Client: The target is a 4-vinyl reductase 4VR domain-containing protein from Candidatus Woesearchaeota archaeon, and the binder is a nanobody of 116 residues. Both are numbered sequentially along the chain, not by an antibody scheme.
Target sequence: MLSAFLKKLLFARQLFMTDGKIEILGKKQIMLPSDIVVALQSLDEKRYYSVVKEGIHSNLTDYAKRIGATNEGMLKVTEEIFETFGLGKPEIIVLDQKKKSAVVRFHAPPIAEACMENKFKECILLPAALAGMFSFLFNKDVDCASVACNTKGALCEYVVK
Starting binder sequence: QVQLQESGGGLVQAGGSLRLSCVASGRTFSDDPMVWFRQAPGKERKFVAAINDESTNYAESVKGRFTISRDNAKNTVHLQMNSLKPEDTAVYYCHSVQLDSFDTYWGKGTQVTVSS

Predicted complex (target, then binder):
Amino acid sequence: MLSAFLKKLLFARQLFMTDGKIEILGKKQIMLPSDIVVALQSLDEKRYYSVVKEGIHSNLTDYAKRIGATNEGMLKVTEEIFETFGLGKPEIIVLDQKKKSAVVRFHAPPIAEACMENKFKECILLPAALAGMFSFLFNKDVDCASVACNTKGALCEYVVK
Amino acid sequence: QVQLQESGGGLVQAGGSLRLSCVASGRTFSDDPMVWFRQAPGKERKFVAAINDESTNYAESVKGRFTISRDNAKNTVHLQMNSLKPEDTAVYYCHSVQLDSFDTYWGKGTQVTVSS
């Protein structure tokens, strides 16, 4: 069953899966198991953070150009992209446009579960992705760190600033 | 020592109202985001409402019924809960996020029970 967002992309001819290619909103994709993507953080957590942050920022910039949206107008679209790509749906609790800061929670995000299965102390993919997302939305270089997680790490709170 | 203390919970009939308060001590919270969460039995804590200097934010399930407000002189945040439903039954927690230090604080919670 396709999500409503994926159905919209399909009908708008913004989703293609043919001839060994996967394209979404004009960007080429590959599908990898989440445990492979998560495990890469063990090679160099700081470099992993930077690469993911910069990649998310760059891809959101390209998506915004393709759909003709402002950075601010991309908020809902970005939430849909995160959910559709399996990063989870961020719940923005606090958004401060003047201070360029946010407080965000994920409810049982798939990536946090993969990190717990790999027994990592911190799941770097999610804060890095949020840093890229909010650097794009705020048009300012910001960073993200987890500040609280439940016992199993399935629900974490993040601060962006 | 930073402490958050909730009050104002209780038993109320559906359609009724309650006003929760959270008093902060140990630091001035006028510049910190203040957040209400709730936790129904056997479930995770869920976001309810937040207030920051510039704005308020509400979970969709409470928009139009709940109002968060802040009294900086008393270092207190309030949650006015109107048109209460049995689904609003939960322990309500006050939460503070200190953006500069990344420290977070939780109160001990106050029980709200809405009977049909």
Where does the binder sit?

Consultant: Mainly on target strands, around E91 to D96, S101 to R105, A145 to A148 and E157 to K161, with K98 and K99 in a nearby loop. In the starting model, binder V35, A50 and F47 lie against target I93, P33 and N52 meet V94, and CDR3 covers V103, V147 and V159. Polar contacts surround this nonpolar centre: N52 hydrogen-bonds to D96, D53 forms a salt bridge with K99, and H95 hydrogen-bonds to E157. Every structure and verdict here is a prediction model's reading of the interface, not a laboratory measurement.

Client: Take P to A at position 33 in CDR1, with N to L at position 52 in CDR2. How does that variant fare?

Consultant: It is predicted to be strongly deleterious, so the starting design remains the running best. P33 rests on target V94, while N52 touches V94 and hydrogen-bonds to D96. The model cannot place the variant reliably, so its new contacts are unknown. One possible factor is that alanine is smaller than proline and offers V94 less surface.

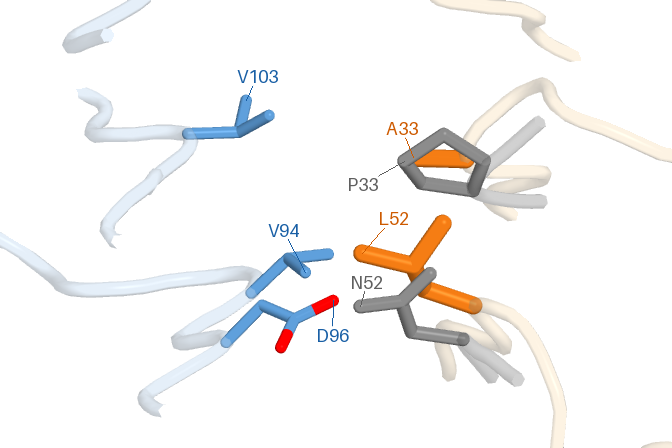
Close-up of P33A and N52L with target residues V94, D96 and V103; the old side chains are gray, the new ones orange and the target blue. The close-ups each come from a single predicted structure, whose polar contacts are dashed; only those that persist from model to model count as bonds in the text.

Client: And N to L at position 52 with S to A at position 55, both in CDR2, plus D to E at position 100 in CDR3?

Consultant: Predicted binding is greatly reduced, and the starting design stays in place. N52 has the V94 and D96 contacts already described; S55 only brushes target L95, and D100 only brushes K161. Again the variant has no trustworthy placement. The contacts don't show which mutation is responsible.

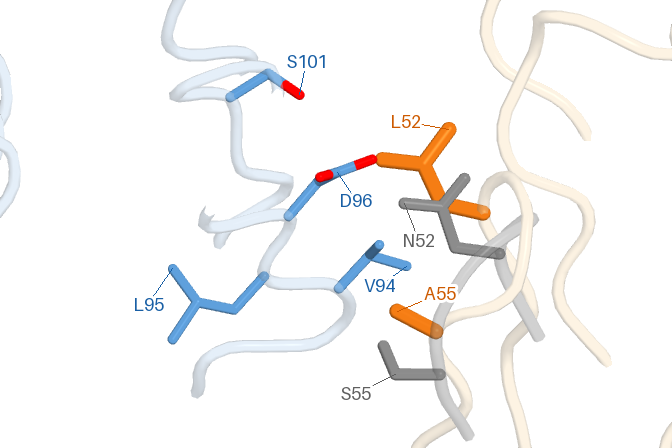
Close-up of N52L and S55A with target residues V94, L95, D96 and S101.

Client: Next, E to Q at position 54 and N to T at position 57 in CDR2, with T to N at position 104 in CDR3.

Consultant: The predicted effect is heavily negative; the running best is unchanged. E54 lies against target K98 but has its negative charge near D96. The N57 side chain hydrogen-bonds to the backbone of I92 and I93, and T104 sits against V147. None of the replacements can be located with confidence. Asparagine's greater polarity may suit the nonpolar V147 poorly, though the other two mutations could matter as much.

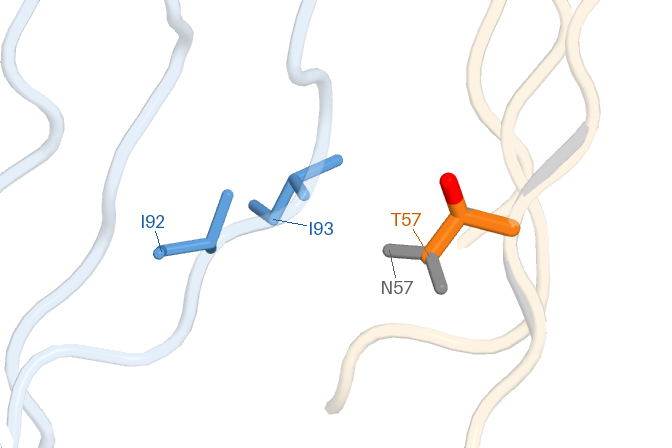
Close-up of N57T, laid onto the earlier design's pose, with target residues I92 and I93.

Client: What about three isoleucines: V to I at position 35 in CDR1, A to I at position 50 in CDR2 and H to I at position 95 in CDR3?

Consultant: That combination is predicted to be severely damaging and is not carried forward. V35 and A50 both lie against target I93, and H95 contacts and hydrogen-bonds to E157. The model loses its grip on the pose. A likely contributor is position 95, where isoleucine's side chain cannot hydrogen-bond to E157.

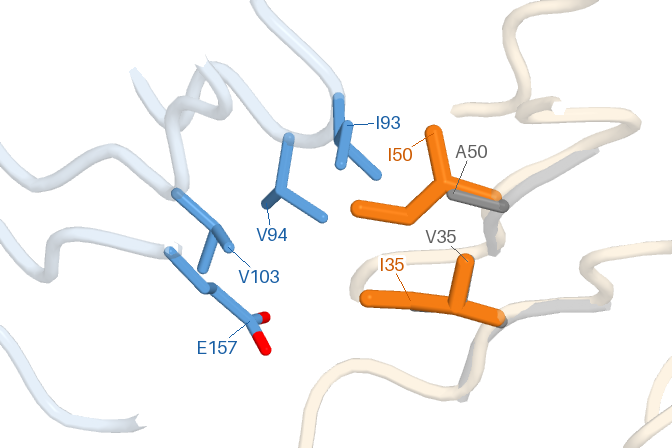
Close-up of V35I and A50I, laid onto the earlier design's pose, with target residues I93, V94, V103 and E157.

Client: Then D to N at position 31 in CDR1, E to R at position 54 in CDR2, and H to L at position 95 with D to E at position 100 in CDR3?

Consultant: The modelled interface deteriorates sharply, so the starting design is still the one to beat. D31 grazes target K99 and D100 grazes K161; E54 lies on K98, and H95 holds E157. The variant's own contacts can't be read reliably. Leucine, like isoleucine, has no side-chain group to hydrogen-bond with E157, which may be part of the problem.

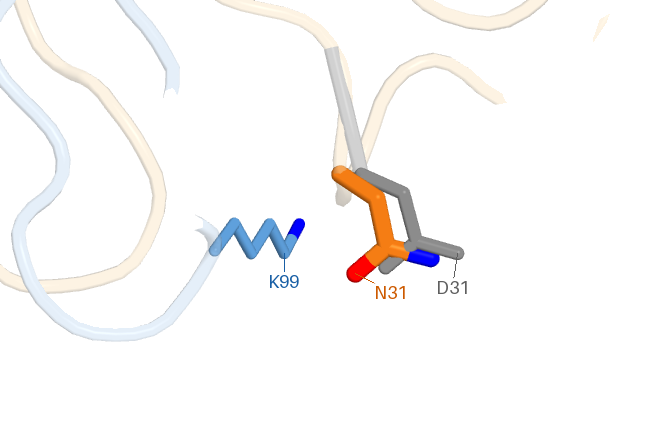
Close-up of D31N, laid onto the earlier design's pose, with target residue K99.

Client: Now N to S at position 52 and S to A at position 55 in CDR2, with D to E at position 100 and F to A at position 102 in CDR3.

Consultant: Predicted binding is improved, and this variant becomes the running best. S52 keeps a hydrogen bond to target D96 but gives up V94. A55 still only brushes L95, while E100 gains a backbone hydrogen bond to K161. F102 had covered A145, V147, V159 and K161; A102 merely touches V147. Elsewhere, E44's hydrogen bond to N150 and F47's contact with E91 disappear. With more contact lost than gained, the contacts don't explain the improvement, and no single mutation can be credited.

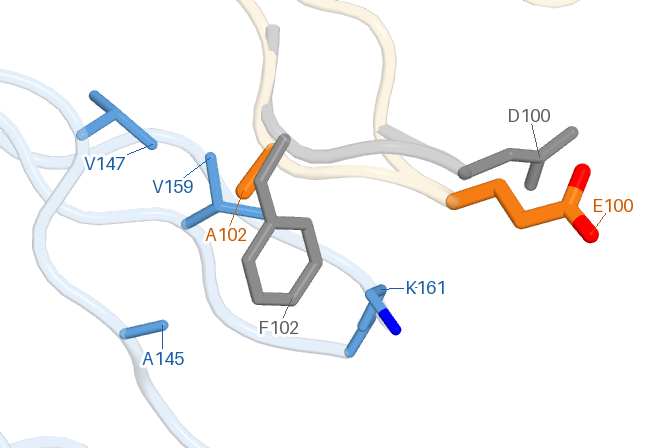
Close-up of D100E and F102A with target residues A145, V147, V159 and K161.

Client: On that background, try P to F at position 33 and V to Q at position 35 in CDR1, S to N at position 52 in CDR2, and L to M at position 99 in CDR3.

Consultant: This is predicted to be highly deleterious, and the running best holds. P33 meets target V94, V35 meets I93, S52 hydrogen-bonds to D96, and L99 lightly touches S101, V103, V159 and K161. No dependable pose emerges for the replacements. Glutamine is polar where V35 faces nonpolar I93, a plausible but unisolated cause.

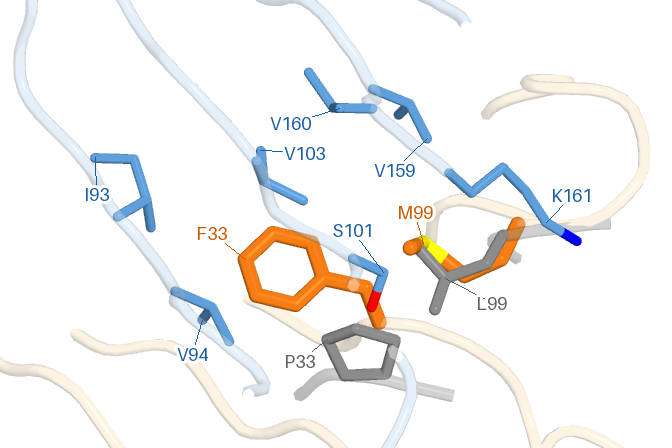
Close-up of P33F and L99M with target residues I93, V94, S101, V103, V159, V160 and K161.

Client: How about D to A at position 31 in CDR1, S to N at position 52 and D to Y at position 53 in CDR2, and V to Y at position 97 in CDR3?

Consultant: The predicted effect is strongly negative, so nothing is carried forward. In the running best, D31 makes a backbone hydrogen bond to target K99, S52 bonds to D96, D53 has its negative charge near that same D96, and V97 lies against V103. The variant's placement is too uncertain to interpret. Perhaps tyrosine is too large for the place where V97 meets V103.

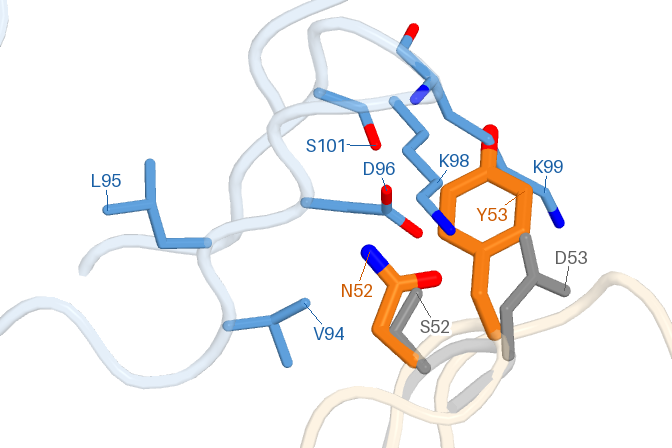
Close-up of S52N and D53Y, laid onto the earlier design's pose, with target residues V94, L95, D96, K98, K99 and S101.

Client: Consider A to I at position 50, S to Y at position 52 and A to G at position 55, all in CDR2, with L to F at position 99 in CDR3.

Consultant: Predicted binding falls a long way, leaving the running best as it was. A50 sits on target I93, S52 contacts D96, A55 brushes L95, and L99 lightly touches several residues from S101 to K161. The new contacts can't be assigned. Added bulk at position 50 could be hard to fit against I93, but three other changes accompany it.

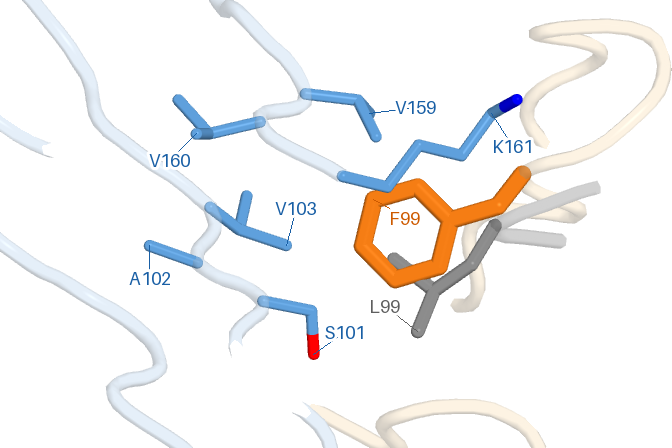
Close-up of L99F, laid onto the earlier design's pose, with target residues S101, A102, V103, V159, V160 and K161.

Client: And a pair: D to N at position 53 in CDR2 and A to L at position 102 in CDR3?

Consultant: The pair is predicted to be advantageous and becomes the new running best. D53 had its negative charge close to target D96; the uncharged N53 lightly touches D96 and K99. At position 102, alanine's slight touch on V147 becomes leucine's fuller contact with V147 and V159. That extra nonpolar contact probably helps, although the pair doesn't separate its effect from that of D53N.

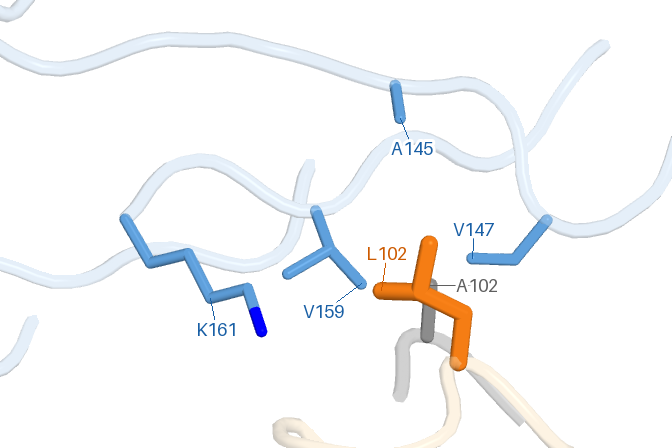
Close-up of A102L with target residues A145, V147, V159 and K161.

Client: Two CDR2 mutations next: S to G at position 52 and E to M at position 54.

Consultant: They are predicted to be very damaging together, and the running best stays. S52 hydrogen-bonds to target D96, while E54 only skims K98. The model offers no reliable pose for the variant. Glycine has no side chain with which to contact D96, a reasonable suspect, but E54M isn't excluded.

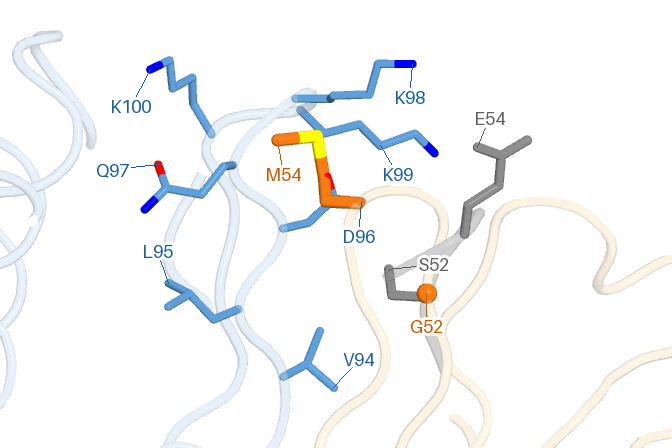
Close-up of S52G and E54M, laid onto the earlier design's pose, with target residues V94, L95, D96, Q97, K98, K99 and K100.

Client: What of V to A at position 35 in CDR1, with L to I at position 102 and T to D at position 104 in CDR3?

Consultant: The modelled interface worsens dramatically, and the variant is dropped. V35 rests on target I93, L102 on V147 and V159, and T104 on V147. Where the replacements would sit is unclear. Aspartate's charge is a poor match for nonpolar V147, which may contribute.

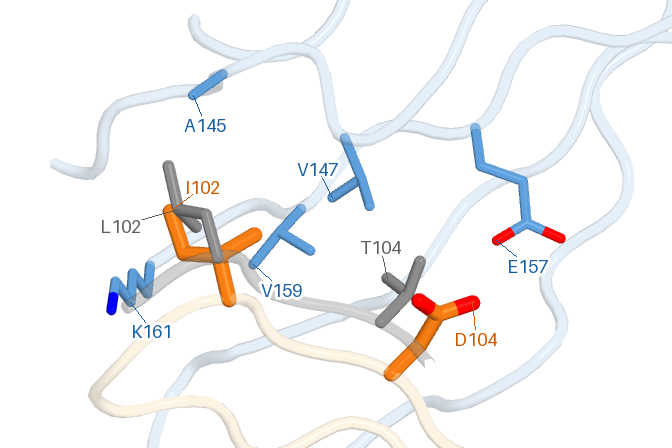
Close-up of L102I and T104D with target residues A145, V147, E157, V159 and K161.

Client: Now P to N at position 33 in CDR1, with N to R at position 53 and E to G at position 54 in CDR2.

Consultant: This too is predicted to be strongly deleterious, so the running best is retained, but here the contacts can be compared. P33 touches target V94 and V103; N33 keeps only V94. R53 lies against K99, and G54 skims D96 instead of K98. Placing arginine's positive charge beside that of K99 is probably unfavorable.

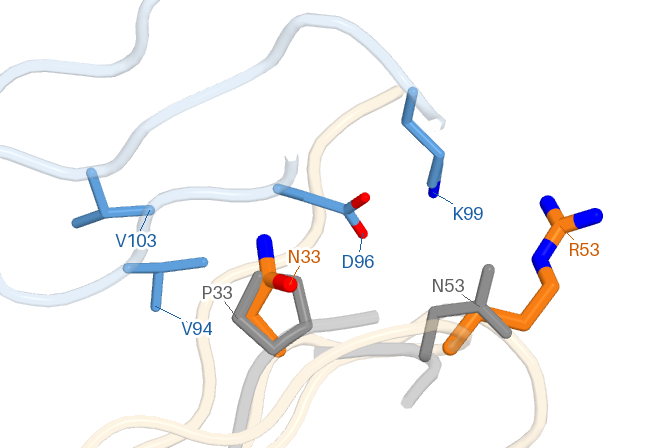
Close-up of P33N and N53R with target residues V94, D96, K99 and V103.

Client: Then F to I at position 29 in CDR1, S to L at position 52 in CDR2 and D to K at position 103 in CDR3?

Consultant: The predicted effect is positive, and the variant replaces the running best. Position 52 trades its hydrogen bond with target D96 for contact with V94 and D96. Positions 29 and 103 have no steady target contact before or after. A50 gains V94, N57 gains I93 and L102 gains A145, while P33 loses V94 and L99 loses its backbone hydrogen bond to K161. Leucine's nonpolar side chain plausibly suits V94, yet leucine here accompanied large predicted losses in the starting background, so its value may depend on its surroundings.

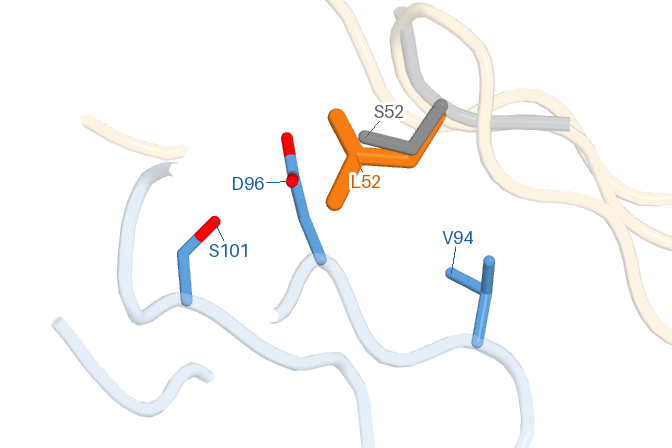
Close-up of S52L with target residues V94, D96 and S101.

Client: Finally, A to D at position 50 and I to F at position 51 in CDR2, with L to V at position 99 in CDR3.

Consultant: Predicted binding is drastically reduced, and the running best is kept. A50 lies against target I93 and V94, I51 lightly touches V94, and L99 rests on V159. The model can't settle on a pose for the variant. A charged aspartate facing I93 and V94 is a likely liability, though not an isolated one.

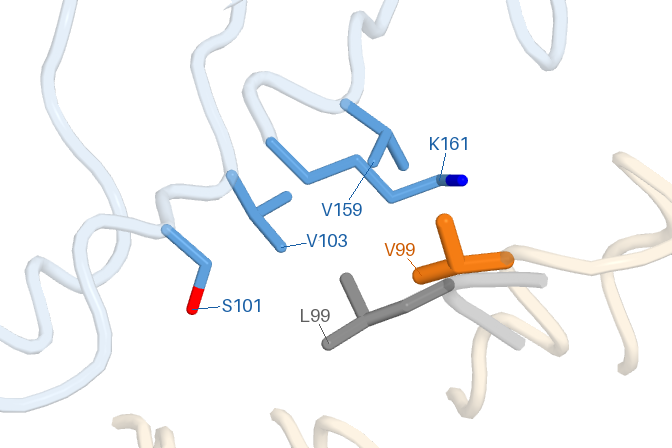
Close-up of L99V, laid onto the earlier design's pose, with target residues S101, V103, V159 and K161.

Client: So which design ends up best?

Consultant: The variant that introduced F29I, S52L and D103K, on top of the earlier gains. It is predicted to be far better than the starting design, with a confidently modelled interface. It differs from the start by F29I, N52L, D53N, S55A, D100E, F102L and D103K.
Final binder sequence: QVQLQESGGGLVQAGGSLRLSCVASGRTISDDPMVWFRQAPGKERKFVAAILNEATNYAESVKGRFTISRDNAKNTVHLQMNSLKPEDTAVYYCHSVQLESLKTYWGKGTQVTVSS

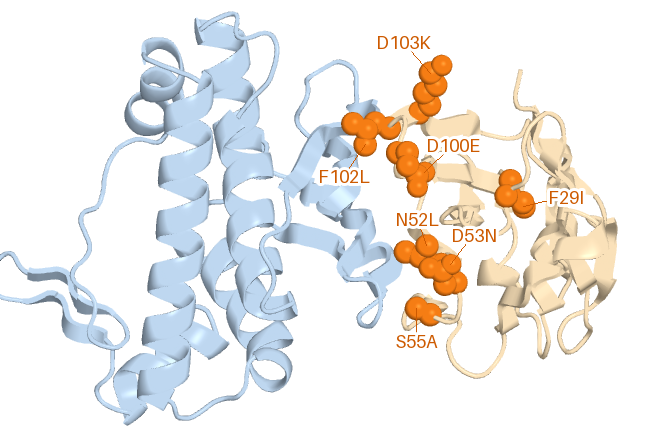
The whole final complex, with the target pale blue, the binder pale orange and the side chains that differ from the start shown as orange spheres.

Client: What does this target want from a binder?

Consultant: The predictions favor a compact nonpolar centre with a few well-placed polar contacts. V35, A50 and F47 cover target I93, with A50 also reaching V94; P33 and V97 meet V103; L99 and L102 cover V159, with L102 extending to A145 and V147. T104 also rests on V147.

Around that centre, keep H95 for E157, N57 for the backbone of I92 and I93, and N53 for D96 and K99. Position 52 depends on context: serine and leucine each appear in improved variants, but leucine also appears in poor ones.

Avoid charge at positions 50 and 104, polar glutamine at 35, and a positive charge at 53 near K99. Be wary of replacing H95 with a nonpolar residue, or of resizing A50, V97 or L99. These cautions are tentative, because every variant combines several mutations and none isolates a single cause.